# Editing a minibinder against a type VI secretion system protein

Target, from a bacterial type VI secretion system: MANALVDYFLQIDGVEGESTDQQYPGLIQIQSWQWAEENSGRWGFGSGGGAGKVEMKDFEFRMVSNKASPKLFLMCATGEHIQNAKLICRKSGKGQQEFLTISFASGLVSSFRTLGNMPISQLGHASGEVDGVLPTDQIRINFAQIEFEYREQRNDGTMGAVIKAGYDLKQNAPI

Starting minibinder: GGREKSEIEIEAKSAEVFKLWIKLVEEMLKDFKDELSPELRKALKKFLKELKEAEKRFLKTGEEATFRLEFEHEE

A model of the two together, with the target as the first chain:
Amino acid sequence: MANALVDYFLQIDGVEGESTDQQYPGLIQIQSWQWAEENSGRWGFGSGGGAGKVEMKDFEFRMVSNKASPKLFLMCATGEHIQNAKLICRKSGKGQQEFLTISFASGLVSSFRTLGNMPISQLGHASGEVDGVLPTDQIRINFAQIEFEYREQRNDGTMGAVIKAGYDLKQNAPI
Amino acid sequence: GGREKSEIEIEAKSAEVFKLWIKLVEEMLKDFKDELSPELRKALKKFLKELKEAEKRFLKTGEEATFRLEFEHEE
């Protein structure tokens, strides 16, 4: 993966991935993720003061299909409880510093999709052999609690301030 | 306590993806035996049958497939 600026690793209790990274062996290496809170004009986490629509946002991520895929499929099908998960965002290349981690607690895999759209040769990809035949999985997980930890990296290579914030999504309140 | 729903969607648009999912479902039935309720095992066997039938149609005609499975859970 030439030119990648950020590595994403996901740790999910009970799920083994294929990462060979020396810092995060066995974690799930993911391509992308998103988590968003949407207010439908009245802010949707069970707003007590409005006629607003409640909308719970799942954590969504994408990965090339790997050894975690069948386990995540089965967790989606069974509703197996996820105690904890952690997303690790790390700068690639020189320095390789974690700048963001998101910790999740008490979750359920709500959606598993595999996007088998095109042969890899049609995508113009030049990476290793696993990219040649494998689809992309898109997974959504609903978690009850989220905690963010952000760490600024200064230009001189020292670590900046650490900012933490947590939220209980079921109670719509800070932790 | 409430009832949670989850969904699975598998798009198969190449022979390789059909082969992958057939293999993965066969491995689930074999290697995750203790994690399968009778109902889930039945659903996976049905899914496997559908995958194999759709693979045959794909190889013959190029017909792509999308599979959707839905489950309910007690929280």

Every structure and binding effect described here is a computational prediction, not a measurement.

## Step 1

The starting binder, our first parent sequence, receives p.Ser6Phe, p.Trp21Asn and p.Phe32Trp. Its strand residue Ser6 hydrogen-bonds to the backbone of target Cys76. On its first helix, Trp21 touches target Phe73, Phe112 and Thr114, and Phe32 touches target Lys71 and Leu74.

Introduced together, these edits are a large setback for predicted binding and are dropped. No reliable bound structure emerges, so crowding at position 6 and the loss of Trp21's ring are only possible causes.

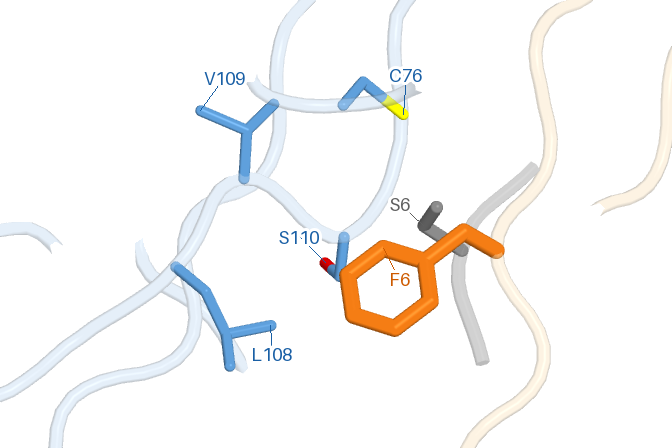
The p.Ser6Phe edit, with the old side chain gray, the new one orange, and target Cys76, Leu108 and Ser110 blue. Only one of the repeated predictions is pictured each time, with dashes for its possible hydrogen bonds; the text goes by what most predictions agree on, which may be fewer bonds.

## Step 2

Next come p.Glu9Asp, p.Phe32Leu and p.Glu35Asp. Binder Glu9, on the strand, and Glu35, on the first helix, form salt bridges with target Arg113 and Lys71 respectively. Binder Phe32 meets target Lys71 and Leu74.

Predicted binding worsens, and the parent sequence stays. Asp9 keeps its bridge, but Leu32 and Asp35 both lose target Lys71, which may explain the decline.

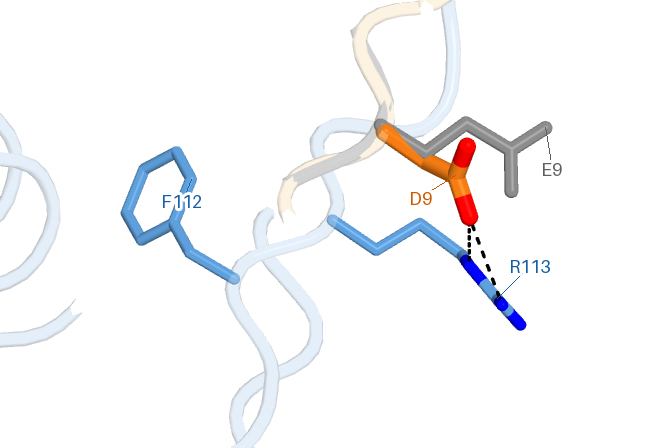
The p.Glu9Asp edit beside target Phe112 and Arg113.

## Step 3

This step pairs p.Gly2Arg with p.Ser6Thr. Binder Gly2 sits in a loop with no lasting target contact, while Ser6 rests against target Cys76 and Ser110.

The predicted effect is stronger binding, and both edits join the parent sequence. Thr6 keeps the hydrogen bond to target Cys76 and also reaches target Leu108, while Arg2 finds no partner. Threonine suits strands and adds a methyl group for packing, a plausible benefit, though neither edit is tested alone.

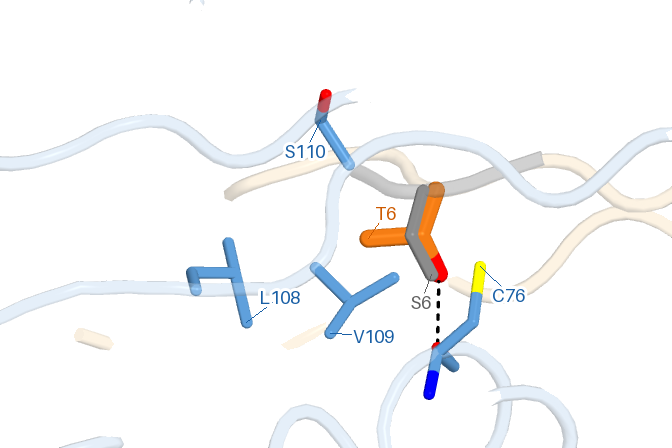
The p.Ser6Thr edit with target Cys76, Leu108 and Ser110.

## Step 4

The edits are p.Lys13Tyr and p.Phe71Val. The binder's loop residue Lys13 grazes target Asn117, and Phe71, on its second strand, covers target Ala77.

With this pair, the modelled complex weakens sharply, so neither is kept. The binder cannot be placed with confidence. One possibility is that the smaller valine leaves a hydrophobic gap.

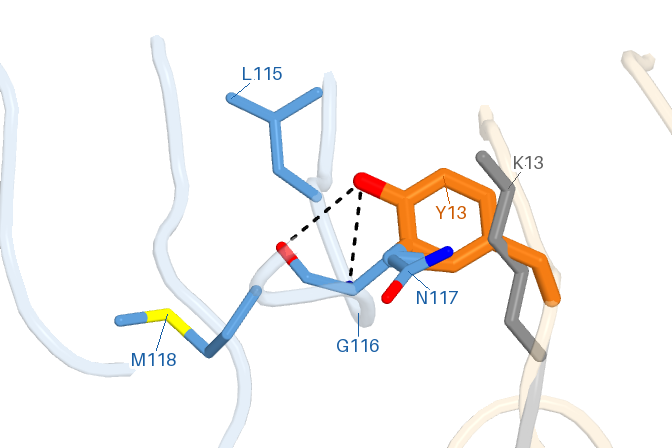
The p.Lys13Tyr edit near target Gly116, Asn117 and Met118.

## Step 5

The binder's first helix takes p.Met28Val and p.Glu35Leu. Met28 spans target Pro70, Phe73 and Leu74, and Glu35 pairs with target Lys71.

The combination is a major predicted setback and is discarded. Val28 misses target Leu74, which Leu35 now touches in place of its salt bridge. Binder Ile8 and Ile10 also lose target Phe112. Short, branched valine may replace methionine poorly, unsettling the surrounding packing.

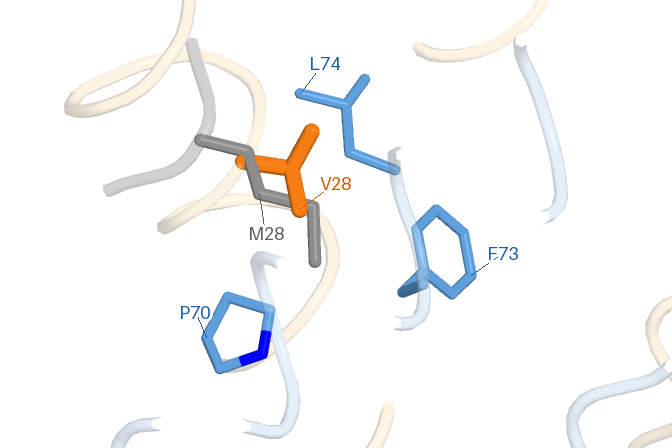
The p.Met28Val edit against target Pro70, Phe73 and Leu74.

## Step 6

Here p.Glu9Thr and p.Glu11Pro alter the binder's first strand. Both glutamates make backbone hydrogen bonds with target Thr114, and Glu9 also bridges to target Arg113.

Computed binding worsens greatly, leaving the parent sequence unchanged. Thr9 keeps its backbone bonds without the salt bridge, while Pro11 touches target Thr114 but no longer bonds to it. Proline lacks an amide hydrogen, so it probably disrupts the pairing of the two strands.

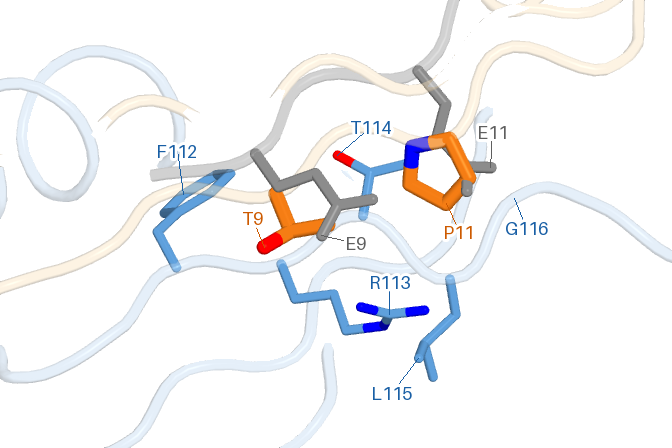
The p.Glu9Thr and p.Glu11Pro edits along target Phe112 to Gly116.

## Step 7

Back on the binder's first helix, the edits are p.Leu24Ser and p.Glu27Ile. Leu24 leans on target Pro70, and Glu27 has no regular target partner.

Binding is expected to get stronger, and both edits are carried forward. Ser24 still meets target Pro70, Ile27 stays off the interface, and binder Leu40 picks up target Thr78. These small shifts do not clearly explain the gain.

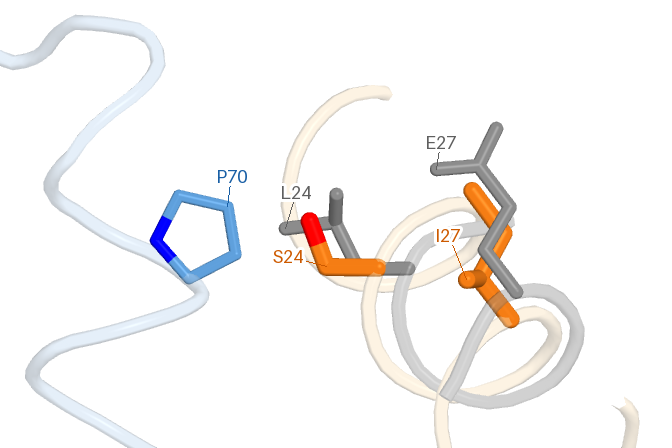
The p.Leu24Ser and p.Glu27Ile edits with target Pro70.

## Step 8

This step combines p.Glu9Ala, p.Ala15Val and p.Leu36Ile. In the binder, Glu9 bridges to target Arg113, helical Ala15 is off the interface, and loop residue Leu36 brushes target Leu74.

The modelled complex stays about as strong as before, and the parent sequence is retained. Ala9 loses the salt bridge but keeps its backbone bonds, and Ile36 settles against target Leu74. The bridge may be dispensable, unless the other edits compensate.

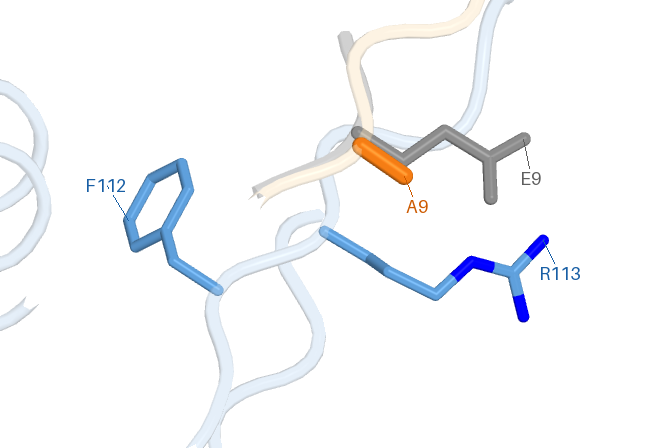
The p.Glu9Ala edit beside target Phe112 and Arg113.

## Step 9

Now p.Glu9Ile, again opposite target Arg113, comes with p.Glu16Asp, at a binder helix position touching target Gly132.

The pair is roughly neutral for predicted binding and is not adopted. Ile9 keeps the backbone bonds and lies against target Arg113, while Asp16 loses contact. Again, the backbone at position 9 seems to matter more than the charge.

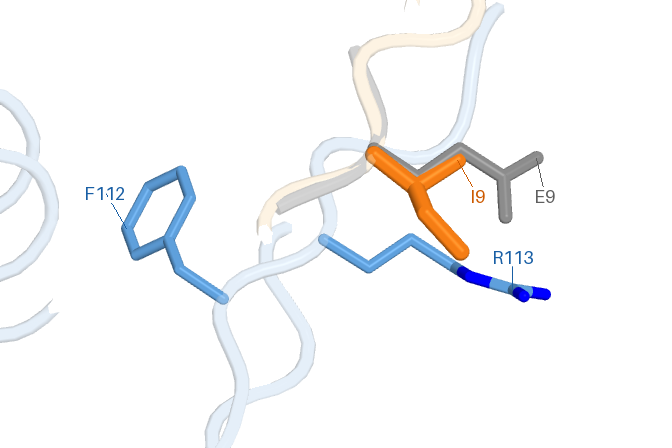
The p.Glu9Ile edit next to target Phe112 and Arg113.

## Step 10

The edits are p.Glu11Tyr, p.Trp21Tyr and p.Glu35Arg. Binder Glu11 touches target Leu115 and hydrogen-bonds to target Thr114 and Gly116. Binder Trp21 covers target Ser69, Pro70, Phe73 and Phe112, and Glu35 sits near target Glu80.

Predicted binding worsens steeply, and all three are dropped. Tyr11 loses the bond to target Gly116, and Tyr21 trades target Ser69 and Pro70 for Thr114. Arg35 pairs with target Glu80 but approaches the target's positive Lys71. The smaller ring and the repulsion could both contribute.

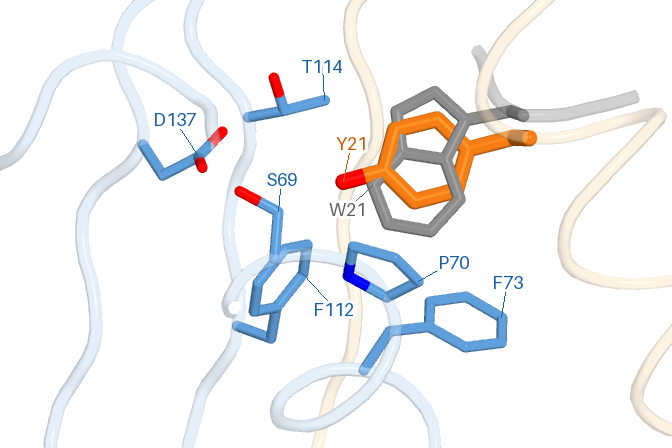
The p.Trp21Tyr edit among target Ser69, Pro70, Phe73, Phe112 and Thr114.

## Step 11

Each binder helix takes one edit, p.Leu20Pro and p.Phe47His. Leu20 skims target Ser65, and Phe47 rests on target Phe73.

The expected effect is much weaker binding, so the parent sequence stands. Neither new residue holds a target contact. Proline probably distorts the first helix, and polar histidine may suit the aromatic patch poorly.

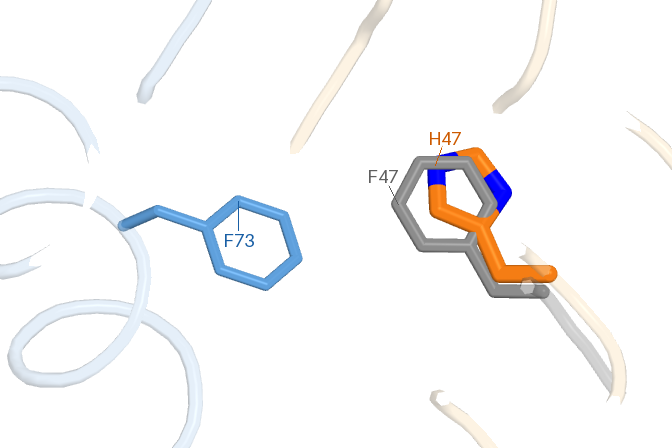
The p.Phe47His edit with target Phe73.

## Step 12

The binder's first strand receives p.Lys5Glu and p.Thr6Tyr. Lys5 lightly touches target Ser110, while Thr6 nestles among target Cys76, Leu108 and Ser110.

Owing to these edits, the computed complex weakens markedly, and they are set aside. Glu5 makes no lasting contact, and Tyr6 loses both packing and hydrogen bonding with target Cys76. Together with step 1, this suggests the site is too tight for a ring.

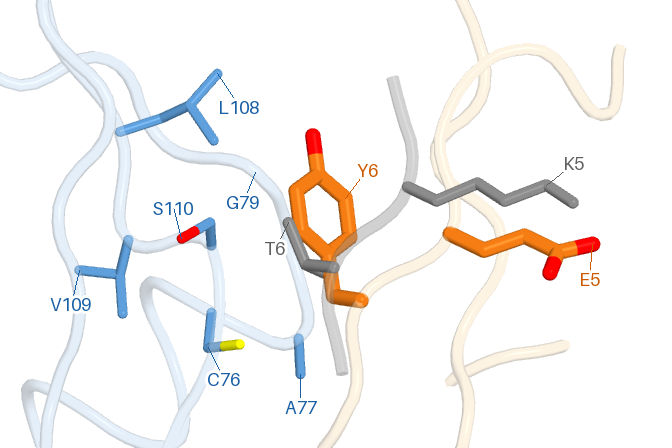
The p.Thr6Tyr and p.Lys5Glu edits near target Cys76, Leu108 and Ser110.

## Step 13

Next are p.Glu11Asp and p.Phe47Arg. Binder Glu11 reaches target Leu115 and Gly116, and binder Phe47 meets target Phe73.

They are a large setback for predicted binding and are not kept. Asp11 retains only its backbone bond to target Thr114, and Arg47 loses contact. Aspartate may be too short, and arginine, like histidine before it, seems a poor substitute for a hydrophobic ring.

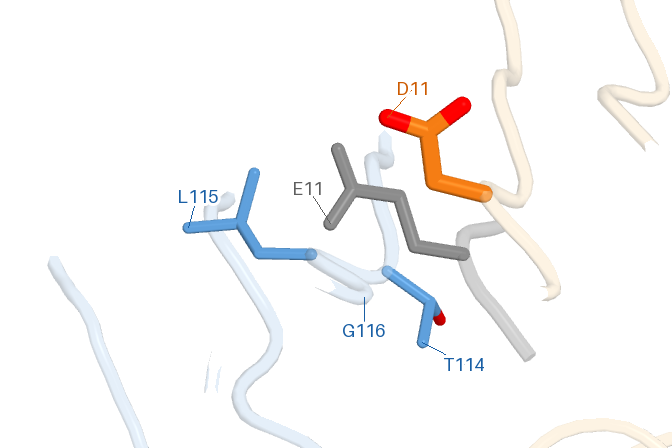
The p.Glu11Asp edit beside target Thr114, Leu115 and Gly116.

## Step 14

This step tries p.Ile8Met and p.Leu40Val. The binder's strand residue Ile8 sits among target Phe73, Cys76, Ala77 and Phe112. Leu40, on its second helix, touches target Ala77 and Thr78.

Modelled binding worsens, and the parent sequence remains. Met8 keeps the same partners, while Val40 loses target Thr78. Valine's shorter reach or methionine's flexibility could be responsible.

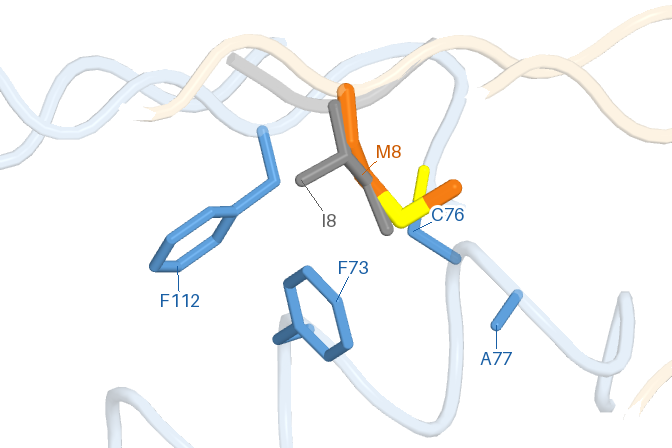
The p.Ile8Met edit among target Phe73, Cys76, Ala77 and Phe112.

## Step 15

The edits are p.Glu11Gln, p.Ala15Leu and p.Leu36Phe. In the binder, Glu11 contacts target Thr114 through Gly116, Ala15 has no target partner, and Leu36 only grazes target Leu74.

The predicted effect is stronger binding, and all three are kept. Gln11 holds target Thr114 and Leu115 but loses the Gly116 bond, and Leu15 stays off the interface. Phe36 lies against target Leu74 as binder Phe32 leaves it. The new ring may cover that leucine better, though its contribution is not isolated.

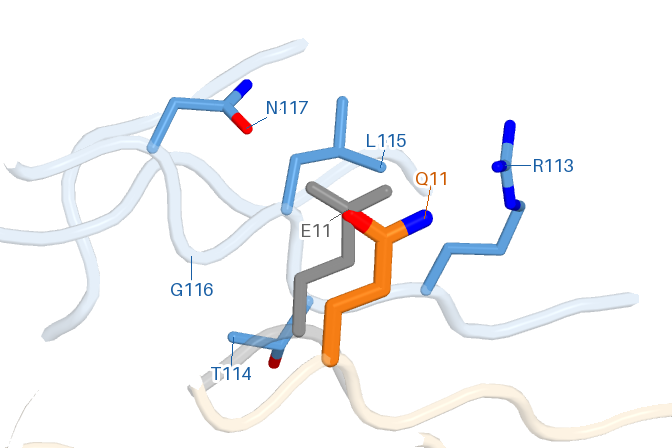
The p.Glu11Gln edit alongside target Thr114, Leu115 and Gly116.

## What this target wants

The best design carries p.Gly2Arg, p.Ser6Thr, p.Glu11Gln, p.Ala15Leu, p.Leu24Ser, p.Glu27Ile and p.Leu36Phe. It is predicted to bind far better than the starting binder, with a confidently modelled interface.

Its sequence: GRREKTEIEIQAKSLEVFKLWIKSVEIMLKDFKDEFSPELRKALKKFLKELKEAEKRFLKTGEEATFRLEFEHEE

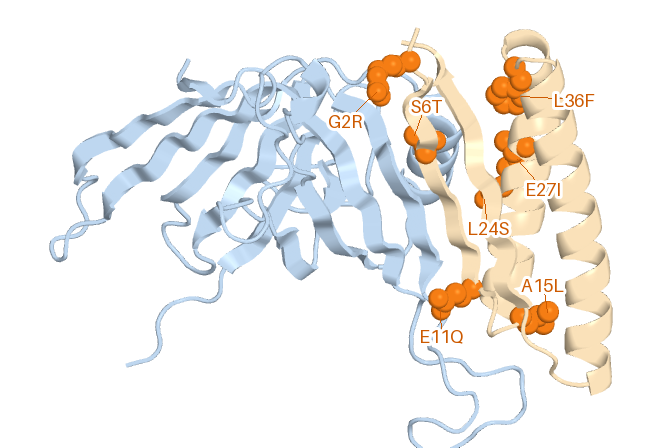
The final complex, with the target pale blue, the binder pale orange, and side chains that differ from the start as orange spheres.

The predictions favor a binder strand whose positions 7, 9 and 11 pair, backbone to backbone, with target Ser110, Phe112 and Thr114. Position 6 suits a small hydrogen-bonding residue such as threonine, and position 11 a long polar one such as glutamine. Position 9 appears not to need its charge.

They also favor hydrophobic cover for the target's helix. Binder Ile8, Ile10, Trp21, Met28, Leu44 and Phe47 surround target Phe73, while binder Phe36 and Phe71 cover target Leu74 and Ala77.

Because the edits come in groups, the warnings are inferences. The predictions argue against rings at position 6, proline in the pairing strand or first helix, and smaller or more polar side chains at positions 21, 28, 47 and 71.